Fitting a helical minibinder to the pilus chaperone PapD

This site on PapD, the P pilus assembly chaperone of Enterobacterales, posed a problem of mixed chemistry. Aliphatic and aromatic side chains lay among amides, charges and exposed backbone, so a binder had to cover the greasy patches without depriving polar groups of their partners. All structures and binding effects here were computed, and would need experiments to confirm them.

The target sequence: MIKLISKLAILPFLLTCFNAYSAFTLNGTRFIYDEGRKNIAVEVKNNSEKAYGGQVWIDNLKGDDVFFVPAPNLFKVAANEKQLVRLIYINDILPKDRESLFWLNVQEIPPVASAEEGNVLAVALNTQVKLIYRPKILAESREDAEKNITYSGSTLKNPTPYYFALTQVSVNNKPLSLSADVERSISLFPPFSEMDLQRPLSGKVTVEAIDDYGARRVIELQ

The starting 63-residue minibinder: SELERIRAMKAFLVTRRKVRSTQARLAASTDGDERKRLARELAGRLADFQKAYITIHKVLDKL

Here is the predicted structure of the unmutated complex.
């Protein structure tokens, strides 16, 4: 009886310890491509004790044009080493009067030995982060541009040419409880757009946003 | 070759996406006949992914 209880107690505890960890980390949670740059650098660190393959591509929000070329787009990176990937802007047709948003993808390709030890698909993680193209004319005024967000009723309005990543909206210093769909929407707040939060915005309104460097900023709206 | 490299890269991503799409549909399905169909589809897509995984490793080994 005691032996059976001990085995059962150990088994559930061991199952909770088996979490998948990313082999790759990037040197940023978002990347800004300022107009006029020859390229920008993305650093992919392999935090595992095994060599990994890596694959990089950029997804458009819409359309099939190619705007960026990652170099290299396929690589091997040794245990505990880093791979530098340069993003090269090749198709200068993006708007000059607003930001353009893209998804930077970094796909892990696990070593063959890991495949034999487990499910390759479960451990072949994809890291997706924002890549923002910023026209030169917009660079100077980007800092704290979230202050220009306006509100009326239950609606936030972005009258600016920038994308914002809002993580929280507070009224009178109390965070609003927002639906999952609304939370996703404000995390990707497009230029010249508006969002219905489905919650009243009366009194002191503050937003928490993620800046270009991944830092949290709290801004009181006027 | 560059074509071999591009084909292997695309195959790995496409087959991975197809497997995960079928896994998501199976996880959301409660109909027994649909679940059987999705399980068969998943087995085929896993085989395709395994082939793509082997192929991209051959390309990686040449780098």
């Amino acid at each position: 009886m005691i032996k059976l209880i001990s085995k059962l107690a150990i088994l559930p505890f061991l199952l909770t310890c088996f979490n998948a960890y990313s082999a790759f980390t990037l040197n940023g949670t978002r990347f800004i491509y300022d107009e006029g740059r020859k390229n920008i650098a993305v650093e992919v660190k392999n935090n595992s004790e095994k060599a990994y393959g890596g694959q990089v591509w950029i997804d458009n929000l819409k359309g099939d044009d190619v705007f960026f070329v990652p170099a290299p787009n396929l690589f091997k990176v040794a245990a505990n080493e880093k791979q530098l990937v340069r993003l090269i802007y090749i198709n200068d047709i993006l708007p000059k009067d607003r930001e353009s948003l893209f998804w930077l993808n970094v796909q892990e390709i696990p070593p063959v030995a890991s495949a034999e030890e487990g499910n390759v698909l479960a451990v072949a993680l994809n890291t997706q982060v924002k890549l923002i193209y910023r026209p030169k004319i917009l660079a100077e005024s980007r800092e704290d541009a979230e202050k220009n967000i306006t509100y009326s009723g239950s609606t936030l309005k972005n009258p600016t040419p920038y994308y914002f990543a809002l993580t929280q909206v507070s009224v009178n210093n109390k965070p609003l409880s927002l639906s999952a769909d609304v939370e996703r929407s404000i995390s990707l707040f497009p230029p010249f757009s508006e969002m219905d939060l489905q919650r009243p915005l009366s009194g002191k309104v503050t937003v928490e946003a993620i800046d270009d460097y991944g830092a949290r900023r709290v801004i009181e709206l006027q | 070759s560059e074509l071999e490299r591009i084909r292997a890269m695309k195959a790995f991503l496409v087959t991975r996406r197809k497997v995960r799409s079928t896994q998501a549909r199976l996880a959301a399905s409660t109909d027994g006949d649909e679940r059987k169909r999705l399980a068969r589809e998943l087995a085929g897509r896993l085989a395709d992914f395994q082939k793509a995984y082997i192929t991209i490793h051959k390309v990686l080994d040449k780098l």

On the binder's first helix, Arg5, Met9, Phe12, Leu13 and Arg16 faced the target around Gln55, Asn73, Leu74 and Gln107. On its second, Phe49, Tyr53, Ile56, His57 and Leu60 ran from target Val120 and Leu121, past Pro110 and Ile109, back to Leu74. Each mutant was made from, and compared with, the best design so far.

With F12L+R16I+I56V in place, the binder was predicted to bind far worse. Binder Phe12 and Ile56 had both rested against target Ile109, while Arg16 had hydrogen-bonded to target Gln107 and the Ala124 backbone. The mutant could not be placed reliably. Smaller side chains and the loss of arginine's donors may both have mattered, but their effects were inseparable.

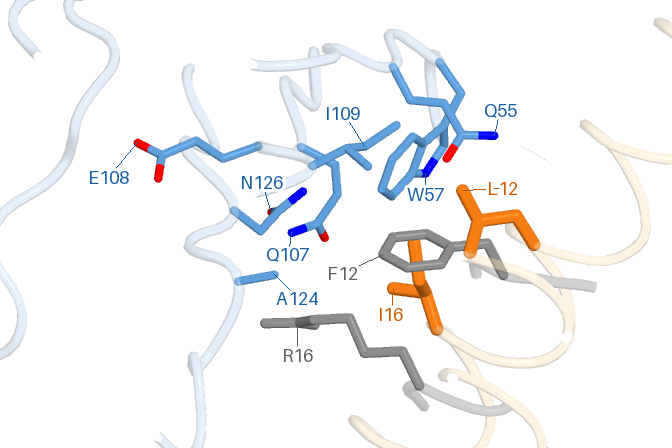
R16I and F12L near target Gln107, Ile109 and Ala124, with old side chains in gray, new ones in orange and target residues in blue. These views use one predicted model apiece and draw its polar contacts as dashes; the text goes by what most predictions agree on, which may be fewer bonds.

In silico, L63F lowered affinity. The binder's terminal leucine had lain against target Leu74 and Phe75, and no dependable complex emerged with phenylalanine. A rigid ring may have suited that spot less well than a branched aliphatic group.

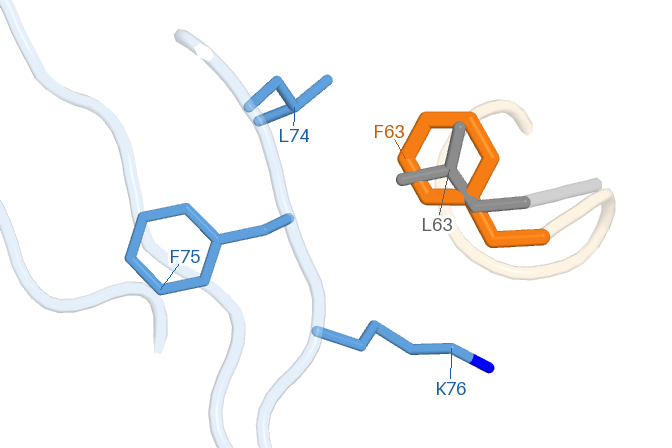
L63F laid onto the earlier pose, beside target Leu74, Phe75 and Lys76.

As for M9I+F12Y+I56V, predicted binding suffered badly. Binder Met9 had reached target Gln55, Asn73 and Leu74, a span that a shorter, branched isoleucine might struggle to cover. With the binding mode uncertain and the binder's Phe12 and Ile56 also altered, no single replacement could be blamed.

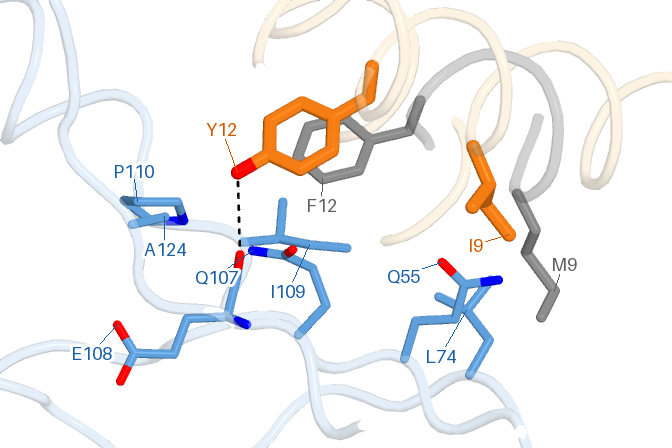
F12Y and M9I near target Gln55, Leu74, Gln107 and Ile109.

F12W+Y53L+L60F seemed strongly unfavorable to modelled binding. Binder Tyr53 had hydrogen-bonded to the target backbone from Pro110 to Val112, and Leu60 had nestled among target Gly53, Leu74, Lys76 and Ile109. The larger rings at binder positions 12 and 60 may have crowded the interface, though there was no trustworthy structure to check.

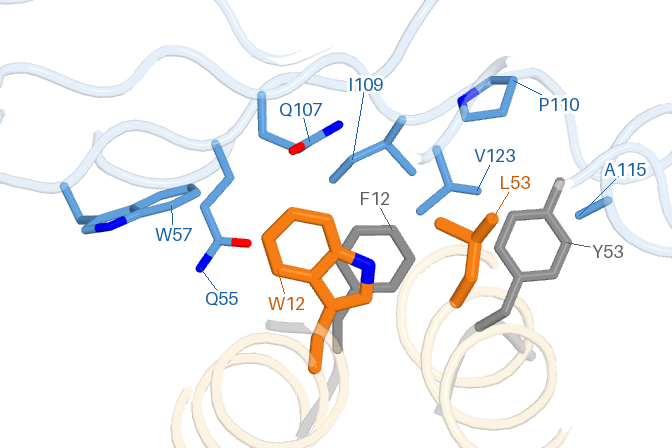
Y53L and F12W near target Trp57, Gln107, Pro110 and Ala115.

Y53S was a large predicted gain for binding and was carried forward. Serine gave up the tyrosine's hydrogen bonds and made no lasting contact of its own. The binder shifted, its Phe12 leaving target Gln107 for Gln55 and Trp57, its Arg16 reaching Trp57, and its Met9 losing Leu74 and the hydrogen bond to Gln55. Removing the bulky ring perhaps let the helices settle more comfortably.

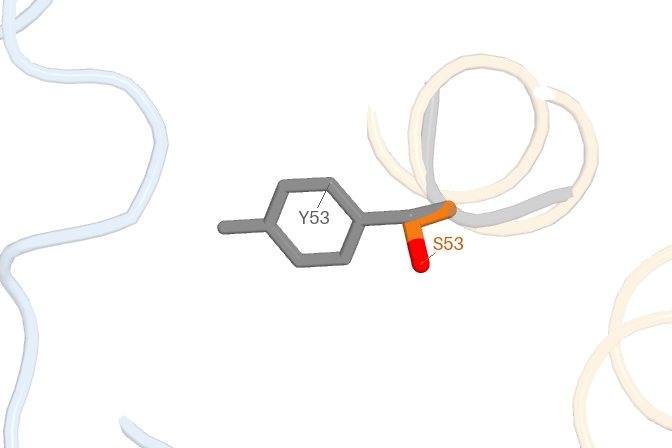
Y53S, with the old binder laid onto the new pose and no target residue near enough to draw.

With F12Y alone, the new best design was expected to bind far worse. Binder Phe12 had been leaning on target Gln55 and Trp57, and the tyrosine mutant found no convincing position. In this setting, the added hydroxyl may have been hard to accommodate.

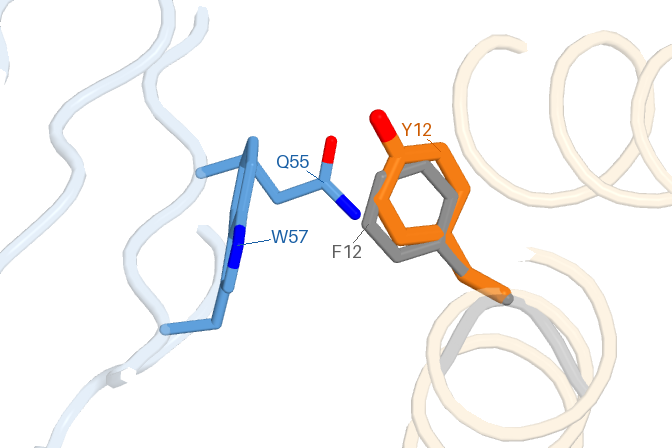
F12Y laid onto the earlier pose, beside target Gln55 and Trp57.

In the calculations, V19A reduced affinity. Neither valine nor alanine at this first-helix position held a steady contact. The binder moved and its Met9 regained target Leu74, but the contacts did not explain the loss.

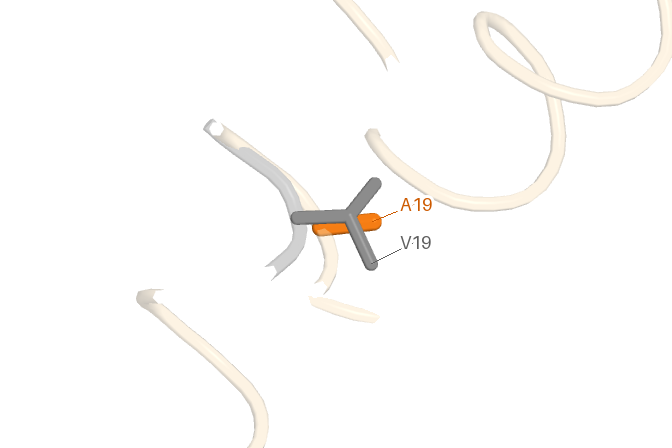
V19A, with no target residue near enough to draw.

In the case of R16P, predicted binding suffered. Binder Arg16 had lain against target Trp57 and formed a salt bridge with Asp59, and proline did neither. In the shifted complex, binder Phe12 moved to target Ile109 and binder Arg17 no longer rested against target Asp64. Lacking an amide hydrogen, proline may also have disturbed the helix.

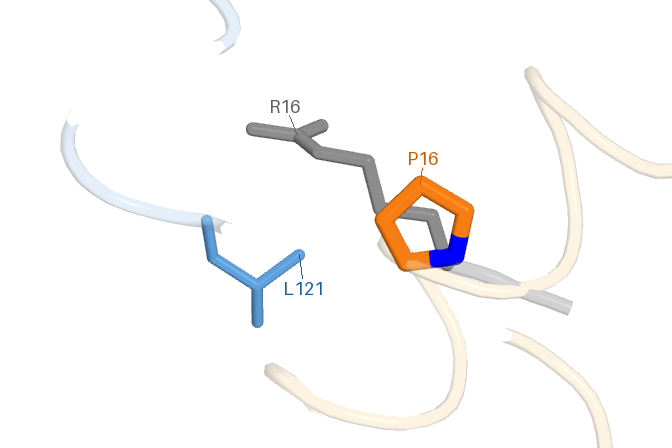
R16P near target Leu121, with the old binder laid onto the new pose.

M9R+R17N+L60R appeared highly unfavorable to computed binding. Binder Met9 had touched target Gln55 and Asn73, Arg17 had paired with target Asp64, and Leu60 had covered target Leu74 and Ile109. No reliable arrangement remained. Putting charge on a greasy patch was a plausible cost, as was removing the salt bridge.

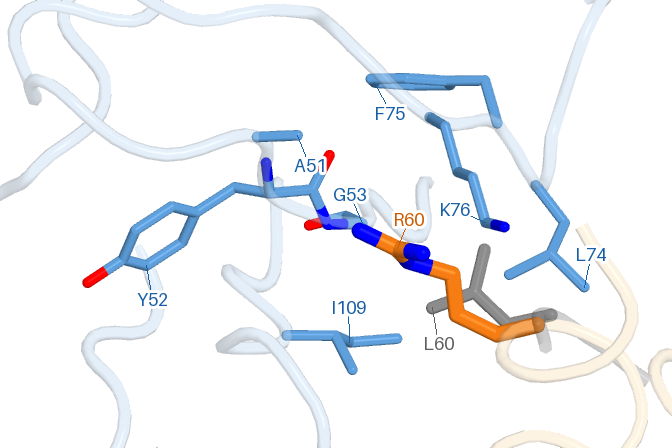
L60R laid onto the earlier pose, among target Gly53, Leu74, Lys76 and Ile109.

F12Y+R16L+V19A was a predicted gain and became the best design so far. The binder shifted, bringing Tyr12 onto target Ile109, Leu16 onto target Ala124 and Ala19 onto target Leu121. The salt bridges to target Asp59 and Asp64 disappeared, but binder Met9 recovered target Leu74 and its backbone hydrogen bond to Gln55. Since F12Y and V19A had each done harm alone, their effects apparently depended on their neighbors and on how the helix sat. R16L was never tested by itself.

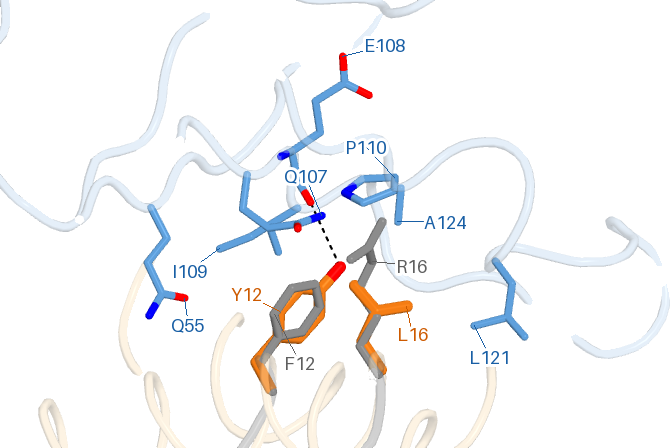
F12Y and R16L near target Ile109, Leu121 and Ala124, with the old binder laid onto the new pose.

With M9K+L60E+D61Q in place, modelled binding was far worse. The binder sat differently, with Lys9 pairing with target Asp65 and Glu60 lying against target Ile90. Both positions had left target Leu74, and the salt bridge from binder Asp61 to target Lys76 was gone. Charges at positions 9 and 60 again looked ill-suited, though again they came with another replacement.

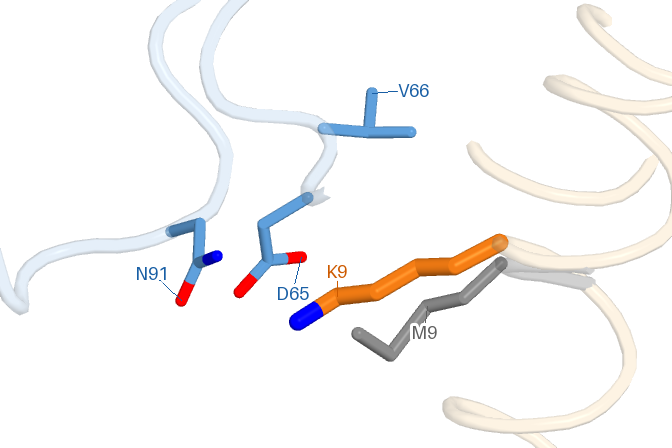
M9K near target Asp65, Val66 and Asn91, with the old binder laid onto the new pose.

In silico, I56V weakened affinity. On the second helix, isoleucine had bridged target Leu74 and Ile109, whereas valine reached only Ile109. That extra carbon seemed necessary to span the patch, and its absence may have contributed to the earlier losses involving I56V.

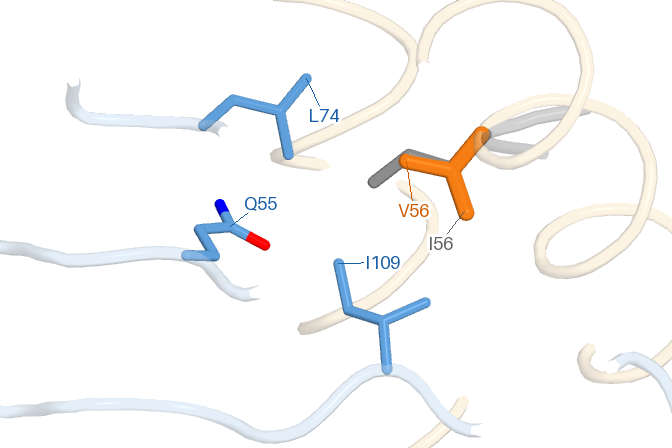
I56V beside target Gln55, Leu74 and Ile109.

As for M9T, computed binding declined. Threonine still touched target Gln55 and Leu74, but lost Asn73 and the backbone hydrogen bond to Gln55. Methionine's long, flexible, uncharged side chain probably followed this partly polar surface better.

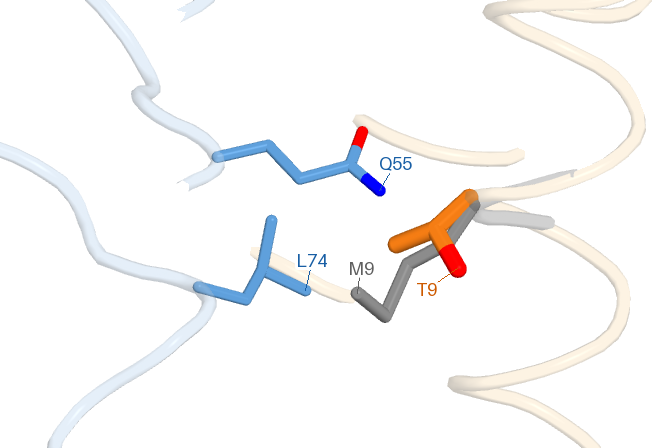
M9T beside target Gln55 and Leu74, with the old binder laid onto the new pose.

L46K seemed favorable to predicted binding and was kept. Leucine on the second helix had pressed against target Leu121, which lysine only grazed. The contacts alone did not explain the gain, although a charged side chain may have suited the solvent-facing rim.

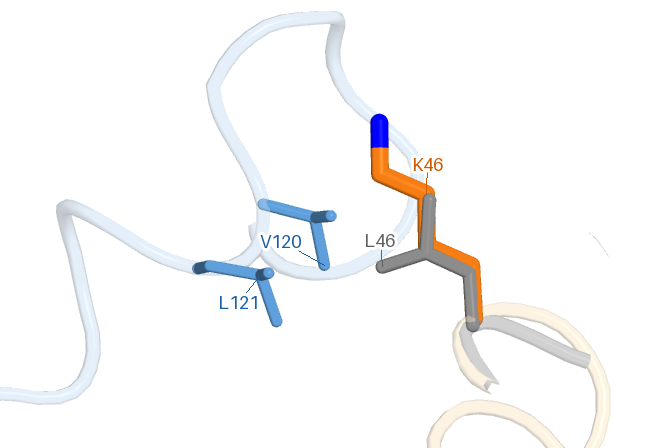
L46K beside target Val120 and Leu121.

R20L+Q23R+I54L was roughly neutral for modelled binding. Binder positions 20 and 23 stayed against target Leu121, and position 54 against target Val112. Binder Arg20's hydrogen bonds to the target backbone at Leu121 and Ala124 vanished without evident net cost. The replacements were not kept.

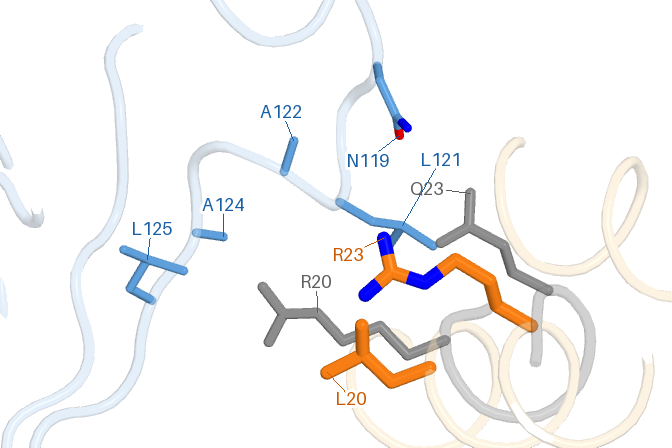
R20L and Q23R near target Asn119, Leu121 and Ala124.

With A19T+F49L+L63F in place, the binder was predicted to bind worse. Its Thr19 retained target Leu121 and its Phe63 retained target Leu74 and Phe75. However, binder Leu49 held Val120 without reaching Leu121 on the target loop, and binder Leu60 lost target Gly53. Thinner packing at position 49 may have contributed, but L63F had already been unfavorable alone.

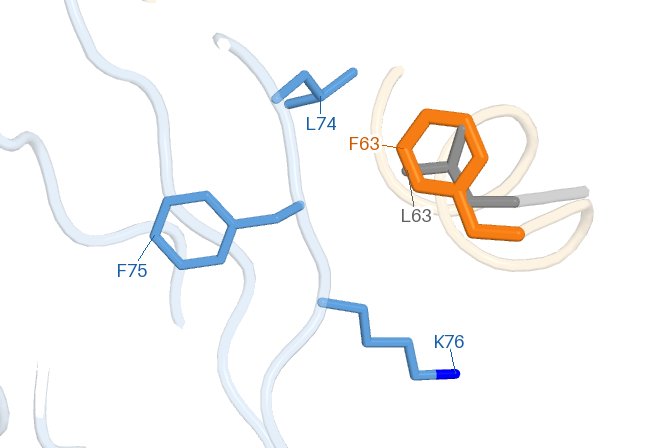
L63F beside target Leu74, Phe75 and Lys76.

In the calculations, R20N left affinity about the same and was not adopted. Asparagine merely brushed target Leu121 and lost the arginine's hydrogen bonds to the loop backbone. Together with the leucine variant, this suggested that those bonds added little, perhaps because water could replace them.

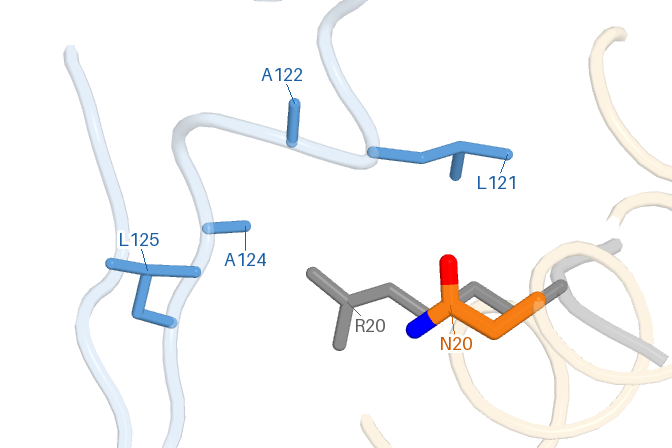
R20N near target Leu121, Ala122, Ala124 and Leu125.

The best design overall carried F12Y+R16L+V19A+L46K+Y53S. It had a confidently modelled interface and was predicted to bind far better than the start.

Its sequence: SELERIRAMKAYLVTLRKARSTQARLAASTDGDERKRLARELAGRKADFQKASITIHKVLDKL

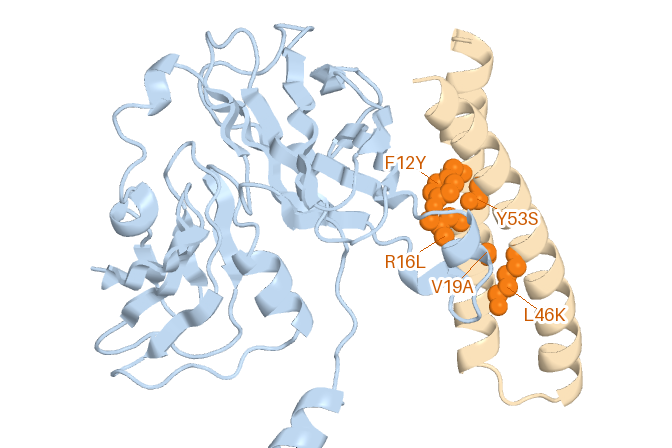
The whole final complex, with the target in pale blue, the binder in pale orange and side chains that differ from the start as orange spheres.

Taken together, the predictions favored an uncharged, closely fitted cover over target Leu74 and Ile109: methionine at binder position 9, isoleucine at 56, and leucines at 60 and 63. Binder Phe49 covered target Val120 and Leu121. Around these, binder Arg5 bonded to target Asn73, Leu13 lay on target Trp57, His57 bonded to the target's Pro110 backbone, and Asp61 paired with target Lys76, although their separate contributions were untested.

The predictions also favored a small serine at binder position 53, lysine at 46, and Tyr12, Leu16 and Ala19 as a set, while position 20 tolerated quite different side chains. They argued against shortening positions 9 or 56, placing phenylalanine at 63 or proline at 16, and making combined changes that put charge at 9 and 60.